The binder covers a surface of the response regulatory domain-containing protein from Rhodanobacteraceae where an alanine-rich loop runs between two helices, with acidic and basic side chains around the margin. All structures and binding effects described here are computed, and none is measured.

Target sequence: MTVTSAVPRAIVFEDHAGLASTLSDLLEERLGYDVAACAGCIEEALRVAHVARCDVAVVDLDLQGIMAYPALDELKRRGIPYVLATSALPVDIPTRYIAPMVRKPYSAQQLEDAIREASQRRAS

The starting binder is a 116-residue nanobody: QLQLVESGGGLVQAGGSMRLSCAASGTMFRVWLGWHRQAPGKQRELVAKIRGSSTEYDDSVKGRFTISRDNTKNTVYLQMNSLKVEDTAVYYCAAWMGPDEEPYYWGQGTQVTVSS

The two are predicted to dock like this:
């Protein structure tokens, strides 16, 4: 058995600092992730998406009125799985960005299930 | 816009003190924040960094410089005491995700000049 030397790492795209903190606490305290960065606007999200060494991203699509799609394109290019934590309806999300999704309010189990699904779809 | 905004630089006599501030965006609360400096003709080098209660200092500044963070203002401070002419440099605020990784964002820099 290989014990991983690294705690799994997550990044969070969410423009409301309080919500980002709550989601980060959930990821860290209940799911065992280290949240390495949060990004609250598209410019920051793009930079983080370009450079982050992480196992999963949890993404709210609306970042201060600008949709996170360019950052999702970068995550996809790098093979980083993501979960949508958003109020958007699936019909309103362009097909190429649809991913495992949780709607607020959600439980730790719902988030874990979504992350597991996203990771299984991306084996890189 | 990415937001690391430095302030507090200027001219100071050797042996004096100065405090630098770096204001970070409200969502940069899980990253390491800190300072590098670049003296004329030298490479940019780490000065100090902080995440939560964890700090790291370059040996050349230990005991003289103190990094601290005010999470309510999301601002990092570098208190520089017992300044030497060798501390003259442009000081850059920086952010990075892991302690052994490269910064992913840099501020614009603030000049610190220590005169004899």
């Amino acid at each position: 058995m290989t014990v991983t030397s690294a705690v799994p790492r997550a990044i969070v795209f969410e423009d409301h600092a309080g919500l980002a903190s709550t989601l980060s606490d959930l990821l860290e305290e209940r799911l065992g992730y280290d949240v390495a960065a949060c990004a609250g606007c598209i410019e920051e999200a793009l930079r983080v998406a370009h450079v982050a060494r992480c196992d999963v991203a949890v993404v709210d699509l609306d970042l201060q009125g600008i949709m996170a799609y360019p950052a999702l394109d970068e995550l996809k290019r790098r093979g980083i799985p993501y979960v949508l934590a958003t109020s958007a309806l699936p019909v309103d999300i362009p097909t190429r960005y649809i991913a495992p999704m949780v709607r607020k309010p959600y439980s730790a189990q719902q988030l874990e299930d979504a992350i597991r699904e996203a990771s299984q779809r991306r084996a890189s | 816009q990415l937001q690391l905004v430095e302030s507090g630089g200027g001219l100071v006599q050797a042996g004096g003190s100065m405090r630098l501030s770096c204001a970070a965006s409200g969502t940069m609360f899980r990253v390491w924040l800190g300072w590098h400096r670049q003296a004329p003709g030298k490479q940019r080098e780490l000065v100090a960094k902080i995440r939560g209660s964890s700090t790291e200092y370059d040996d050349s500044v230990k005991g003289r410089f103190t990094i601290s963070r005010d999470n309510t203002k999301n601002t990092v401070y570098l208190q520089m005491n017992s300044l030497k002419v060798e501390d003259t440099a442009v000081y850059y605020c920086a952010a990075w995700m892991g302690p052994d990784e490269e910064p992913y964002y840099w501020g614009q820099g603030t000049q610190v000049t220590v005169s004899s």

Numbering is sequential along each chain and follows no antibody scheme. The binder meets the target mainly through its CDR1 and CDR3 loops, with a contribution from CDR2. Each candidate is built from and compared with the incumbent, the best design so far, and its edits carry forward only if it takes the incumbent's place.

## Candidate 1

The edits are R to F at position 30 in CDR1 and Y to A at position 104 in CDR3. R30 forms salt bridges with target D25 and E28, while Y104 lies against target R47, V48 and V51. Together the edits hurt predicted binding severely. The candidate cannot be placed reliably on the target. Lost charge pairing and lost packing are both plausible causes.

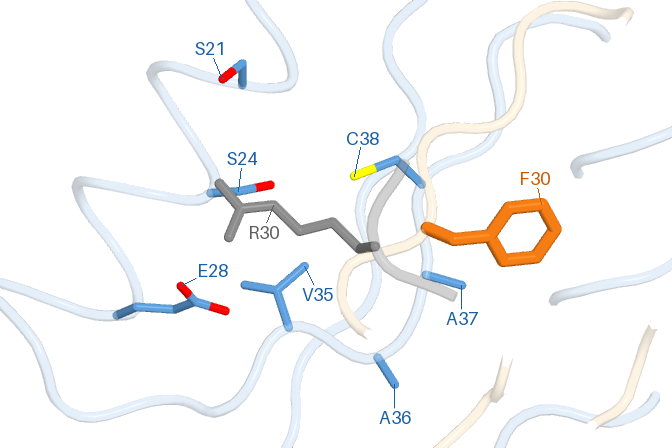
R to F at position 30, with the old side chain in gray, the new one in orange and target residues, including S24 and E28, in blue. Only one of the repeated predictions is pictured each time, with dashes for its possible hydrogen bonds; the text follows the consensus of the predictions, so the two can differ.

## Candidate 2

R to K at position 51 in CDR2 accompanies M to F at position 97 in CDR3. R51 pairs with target D34 and hydrogen-bonds to the target V35 backbone. M97 occupies a hydrophobic patch of target A36, A37, V48, V51 and A52. Relative to the incumbent, predicted affinity rises, and both edits are kept. The new residues retain these partners, and binder T27 and M28 gain hydrogen bonds to the target. The ring may fill the patch better, but neither edit is tested alone here.

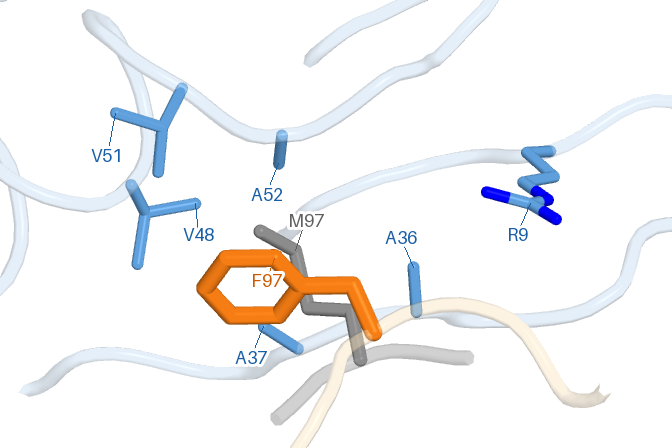
M to F at position 97, with target A36, A37, V48, V51 and A52.

## Candidate 3

The edit is F to W at position 97, where F97 sits in the same hydrophobic patch. Binding is predicted to weaken greatly. No dependable bound arrangement emerges, which suggests that the larger indole exceeds the available space.

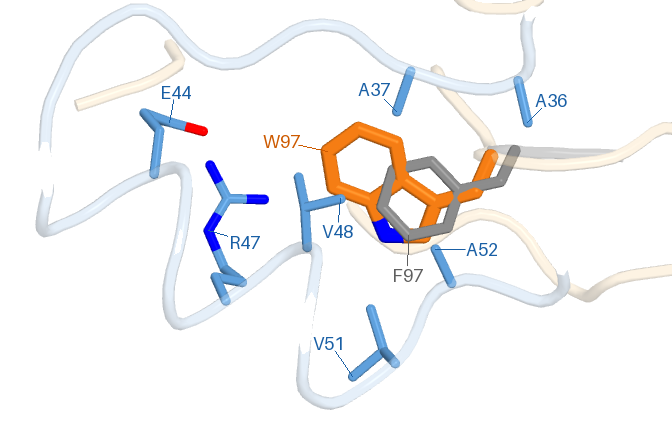
F to W at position 97, among target A36, A37, V48 and V51.

## Candidate 4

This candidate combines M to I at position 28 in CDR1 with K to R at position 51. M28 touches target E44 and V48, and K51 engages target D34 and V35. The modelled complex is looser than the incumbent's. I28 keeps the methionine's contacts, and R51 adds a salt bridge to target E28, but binder R30 loses its bonds to target S21 and D25. That disturbance may outweigh the added bridge.

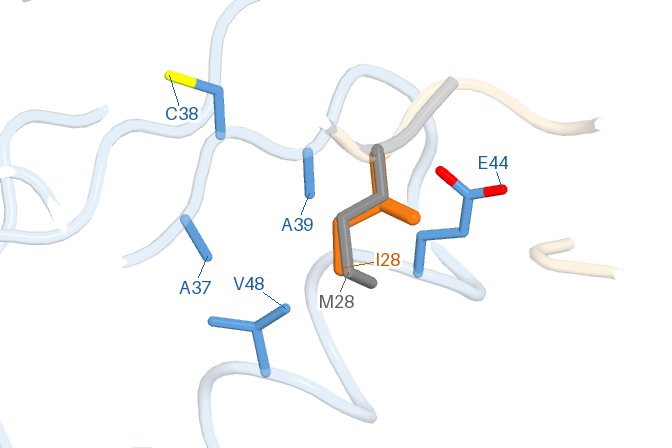
M to I at position 28, beside target E44 and V48.

## Candidate 5

V to A at position 31 shortens a CDR1 side chain that rests on target A37. The result is a large loss of predicted affinity. The binder's placement becomes uncertain, suggesting that valine's close fit helps to seat CDR1.

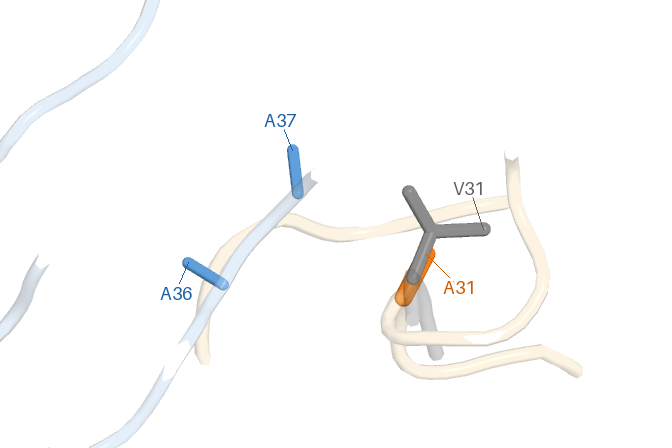
V to A at position 31, with target A36 and A37.

## Candidate 6

The edits are M to V at position 28, which contacts target E44 and V48, and V to E at position 31, which contacts target A37. The pair badly impairs predicted binding. No reliable complex is obtained. A carboxylate against the nonpolar loop is probably costly, although the edit at position 28 may contribute.

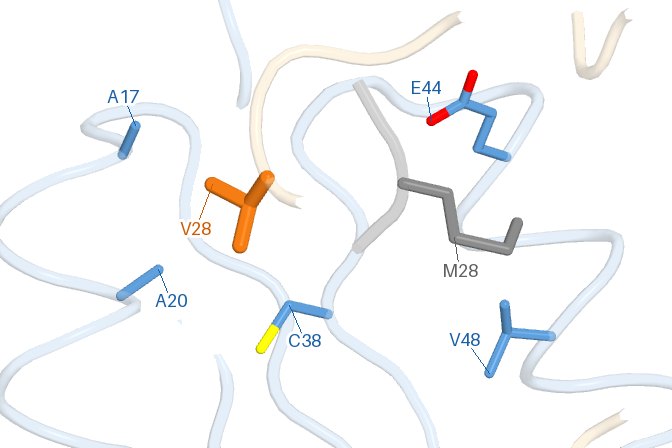
M to V at position 28, overlaid on the incumbent's pose, with target C38, E44 and V48.

## Candidate 7

F to D at position 97 replaces the ring that lies among the target's alanines and valines. Against the incumbent, predicted affinity falls sharply. The bound geometry is unresolved, plausibly because aspartate covers little of the patch and is costly to remove from water.

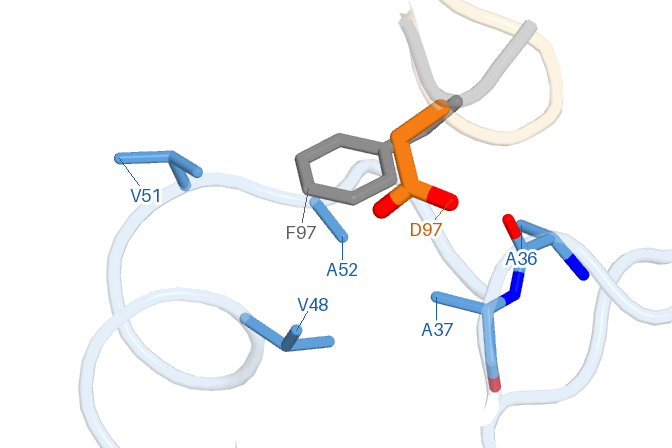
F to D at position 97, overlaid on the incumbent's pose, with target A36, A37, V48, V51 and A52.

## Candidate 8

T to W at position 27 in CDR1 is paired with G to Q at position 98 in CDR3. T27 hydrogen-bonds to target E44 and the backbone of target G40 and C41, while G98 only grazes target R9. Binding is predicted to be much weaker. W27 lies against target G40, C41 and Q64, and Q98 reaches target R53. Despite new polar contacts, the threonine's hydrogen-bond network is gone, which may explain part of the loss.

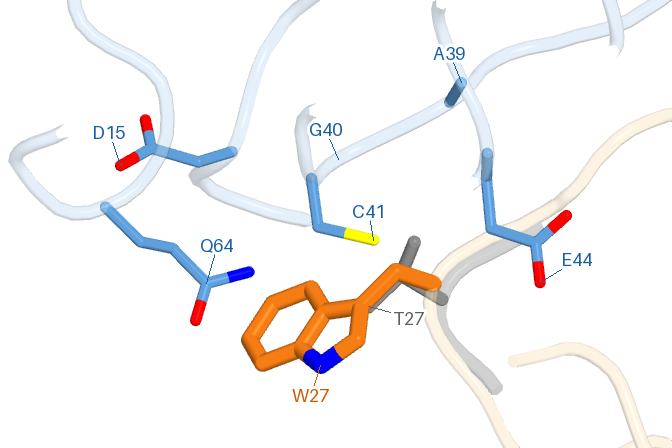
T to W at position 27, with target G40, C41, E44 and Q64.

## Candidate 9

The edit is Y to R at position 105 in CDR3, where the tyrosine leans on target R47. The candidate is expected to bind about as well as the incumbent, which stays. R105 finds no lasting partner, and binder Y104 loses its packing with target R47 and V51, so these aromatic contacts appear to add little.

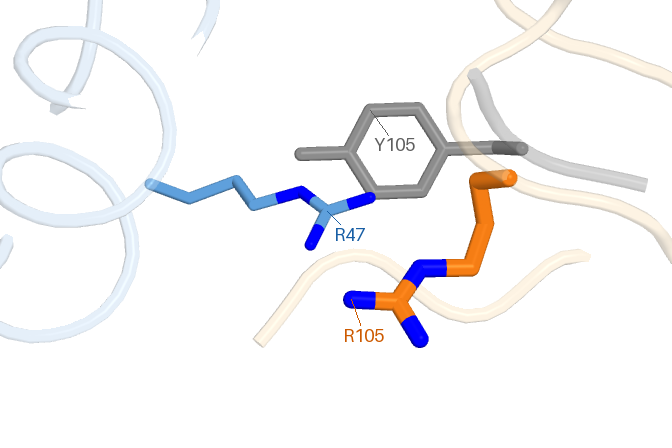
Y to R at position 105, with target R47.

## Candidate 10

E to M at position 101 changes a CDR3 residue that forms a salt bridge with target R9. The calculation gives a loss of affinity. M101 touches target R53 and binder D100 takes over the bridge, while binder F97 loses contact with target A36. An acid probably suits this basic edge better than a neutral chain.

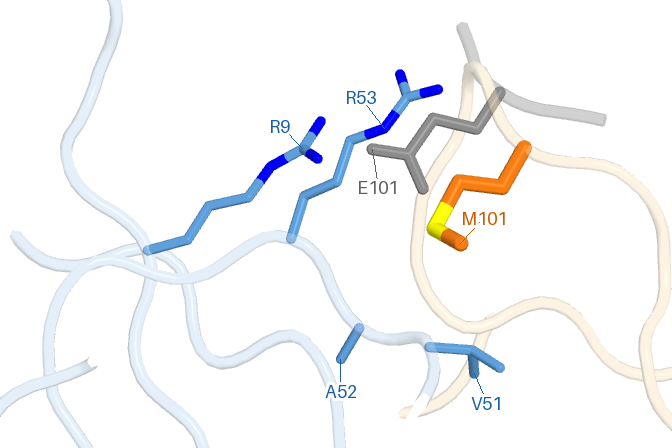
E to M at position 101, with target R9 and R53.

## Candidate 11

The edit is F to M at position 29 in CDR1. F29 contacts target A20, S21 and C38, sharing a backbone hydrogen bond with the last. The edit helps predicted binding and is carried forward. M29 keeps that bond and trades target A20 for A17, and binder M28 gains contact with target A39. A flexible side chain may fit this helix better than a rigid ring.

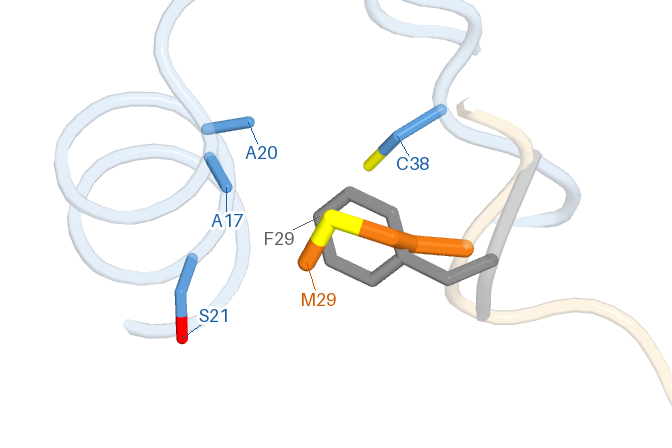
F to M at position 29, with target A17, A20, S21 and C38.

## Candidate 12

K to R at position 51 is now made alone, at the lysine that engages target D34 and V35. Predicted affinity drops below the incumbent's. R51 again adds a bridge to target E28, and binder R30 again loses its hydrogen bond to the target S21 backbone. The two arginines may compete for the same acid. The result suggests that lysine contributes to the gain in candidate 2, and that arginine could account for the loss in candidate 4.

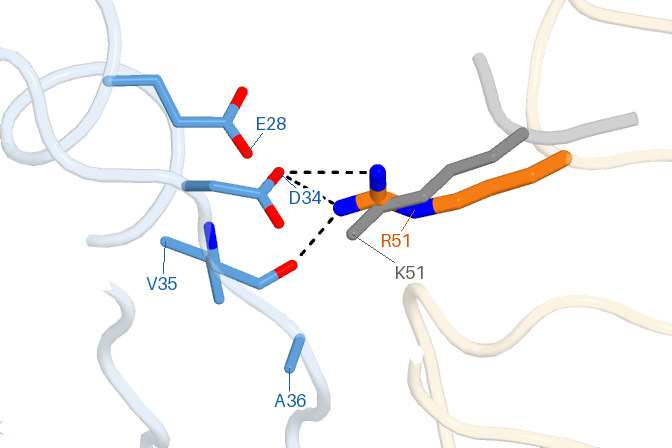
K to R at position 51, with target E28, D34 and V35.

## Candidate 13

Y to I at position 104 replaces a ring lying against target R47 and V51. Binding is predicted to strengthen, and this candidate becomes the incumbent. I104 still touches target V51, and its backbone hydrogen-bonds to target R47. The more compact side chain may let the main chain settle closer.

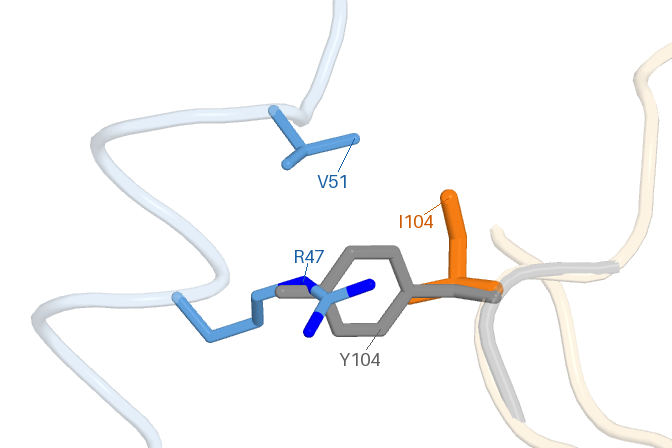
Y to I at position 104, with target R47 and V51.

## Candidate 14

The edit is R to G at position 30. On the target, the arginine bridges D25 and E28, bonds to the S21 backbone and touches S24, V35 and C38. Modelled binding is far looser. G30 merely brushes target V35 and A36, and binder M29 loses its packing with target C38. Arginine's charge and reach both seem important, consistent with candidate 1.

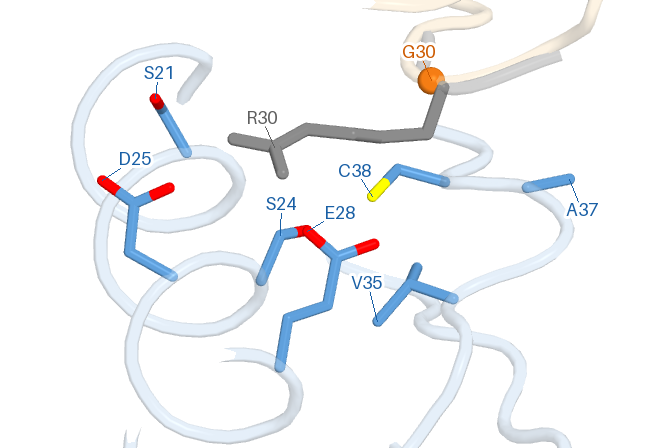
R to G at position 30, with target S21, S24, D25 and E28.

## Candidate 15

M to D at position 28 alters the side chain resting on target E44 and V48. A large loss of predicted affinity follows. No trustworthy placement is found, perhaps because aspartate repels the glutamate and offers the valine little nonpolar surface.

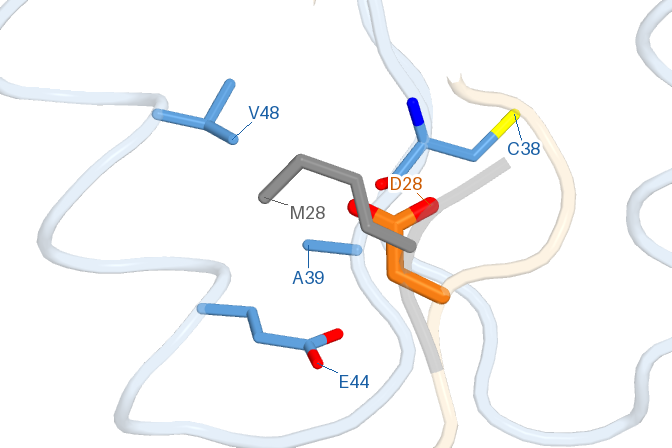
M to D at position 28, with target E44 and V48.

## Candidate 16

G to E at position 98 adds a side chain where the glycine scarcely meets target R9. The edit hurts predicted binding. E98 pairs with target R9 and touches target R53, but binder E101 loses its own bridge to R9, and binder M28 and F97 lose some packing. The new bridge apparently just replaces an existing one, at a cost in fit.

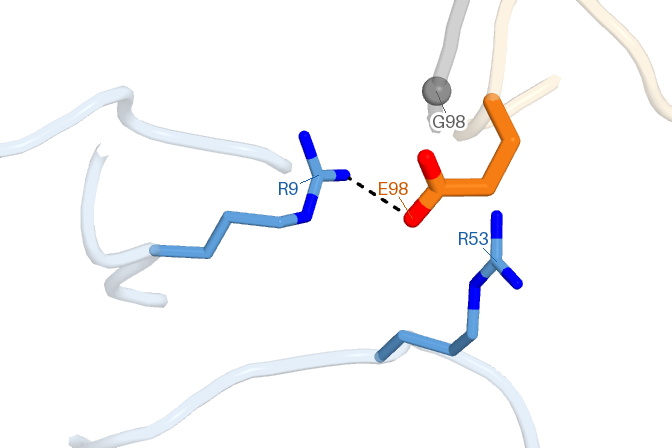
G to E at position 98, with target R9 and R53.

## Candidate 17

The edits are F to L at position 97, in the hydrophobic patch, and G to K at position 98, near target R9. With the incumbent as baseline, predicted affinity is lower. L97 gains a backbone bond to target R9 but retains only A52 of the patch. K98 brings a positive charge close to that arginine, whose bridge to binder E101 is lost. Reduced packing and repulsion may both contribute.

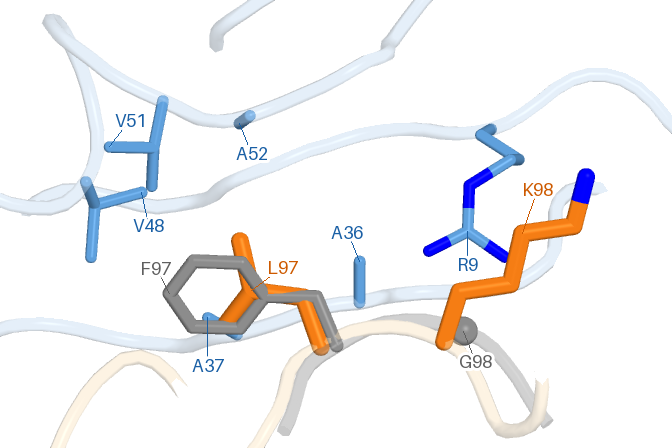
F to L at position 97 and G to K at position 98, with target R9, A36, V48 and A52.

## Candidate 18

M to Y at position 29 accompanies I to G at position 104. M29 contacts target A17, S21 and C38, and I104 contacts target R47 and V51. Binding is predicted to weaken greatly. Both positions keep their backbone hydrogen bonds, but Y29 lacks the contact with target S21 and G104 that with target V51. Poorer packing or a more mobile CDR3 could be responsible, and the two edits cannot be separated.

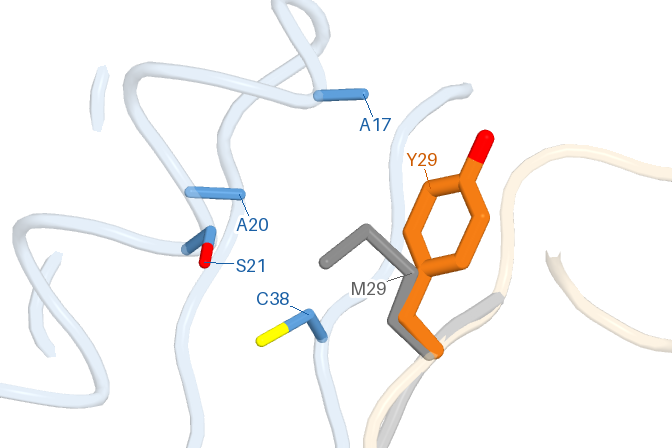
M to Y at position 29, with target A17, A20, S21 and C38.

## The best design and what the target favors

Candidate 13 is the best design overall, with predicted binding far better than that of the start. It carries F to M at position 29, R to K at position 51, M to F at position 97 and Y to I at position 104.

Final sequence: QLQLVESGGGLVQAGGSMRLSCAASGTMMRVWLGWHRQAPGKQRELVAKIKGSSTEYDDSVKGRFTISRDNTKNTVYLQMNSLKVEDTAVYYCAAWFGPDEEPIYWGQGTQVTVSS

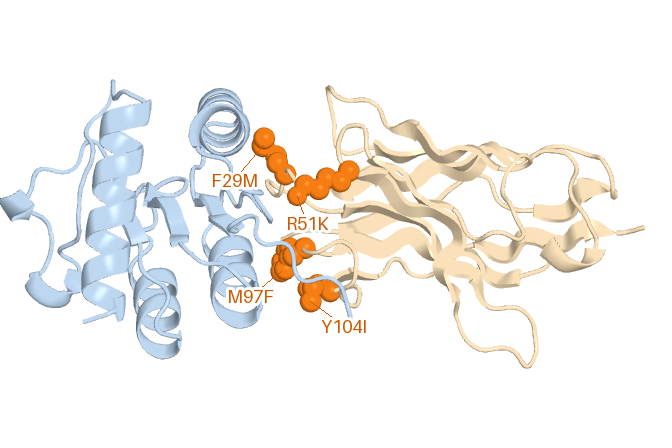
The whole final complex, with the target in pale blue, the binder in pale orange and the side chains that differ from the start as orange spheres.

The predictions favor a closely fitted nonpolar center. Binder position 97 suits phenylalanine against the target's alanine and valine patch, whereas tryptophan and aspartate fare far worse. Around it, the preferred binder residues are valine at 31, methionine at 28 and 29, and isoleucine at 104. Aromatic bulk is not a general advantage, since aliphatic chains outrank the starting rings at 29 and 104.

At the margin, the predictions favor complementary charges: arginine at binder position 30 for target D25 and E28, lysine rather than arginine at 51 for target D34, and glutamate at 101 for target R9 and R53. Binder T27 supplies hydrogen bonds, although its contribution is not isolated. Glycine remains preferred at binder position 98, while 105 tolerates arginine. The modelled results argue against putting acids in the nonpolar center, shortening binder R30 or V31, and adding a salt bridge that disturbs a neighbor's existing contacts.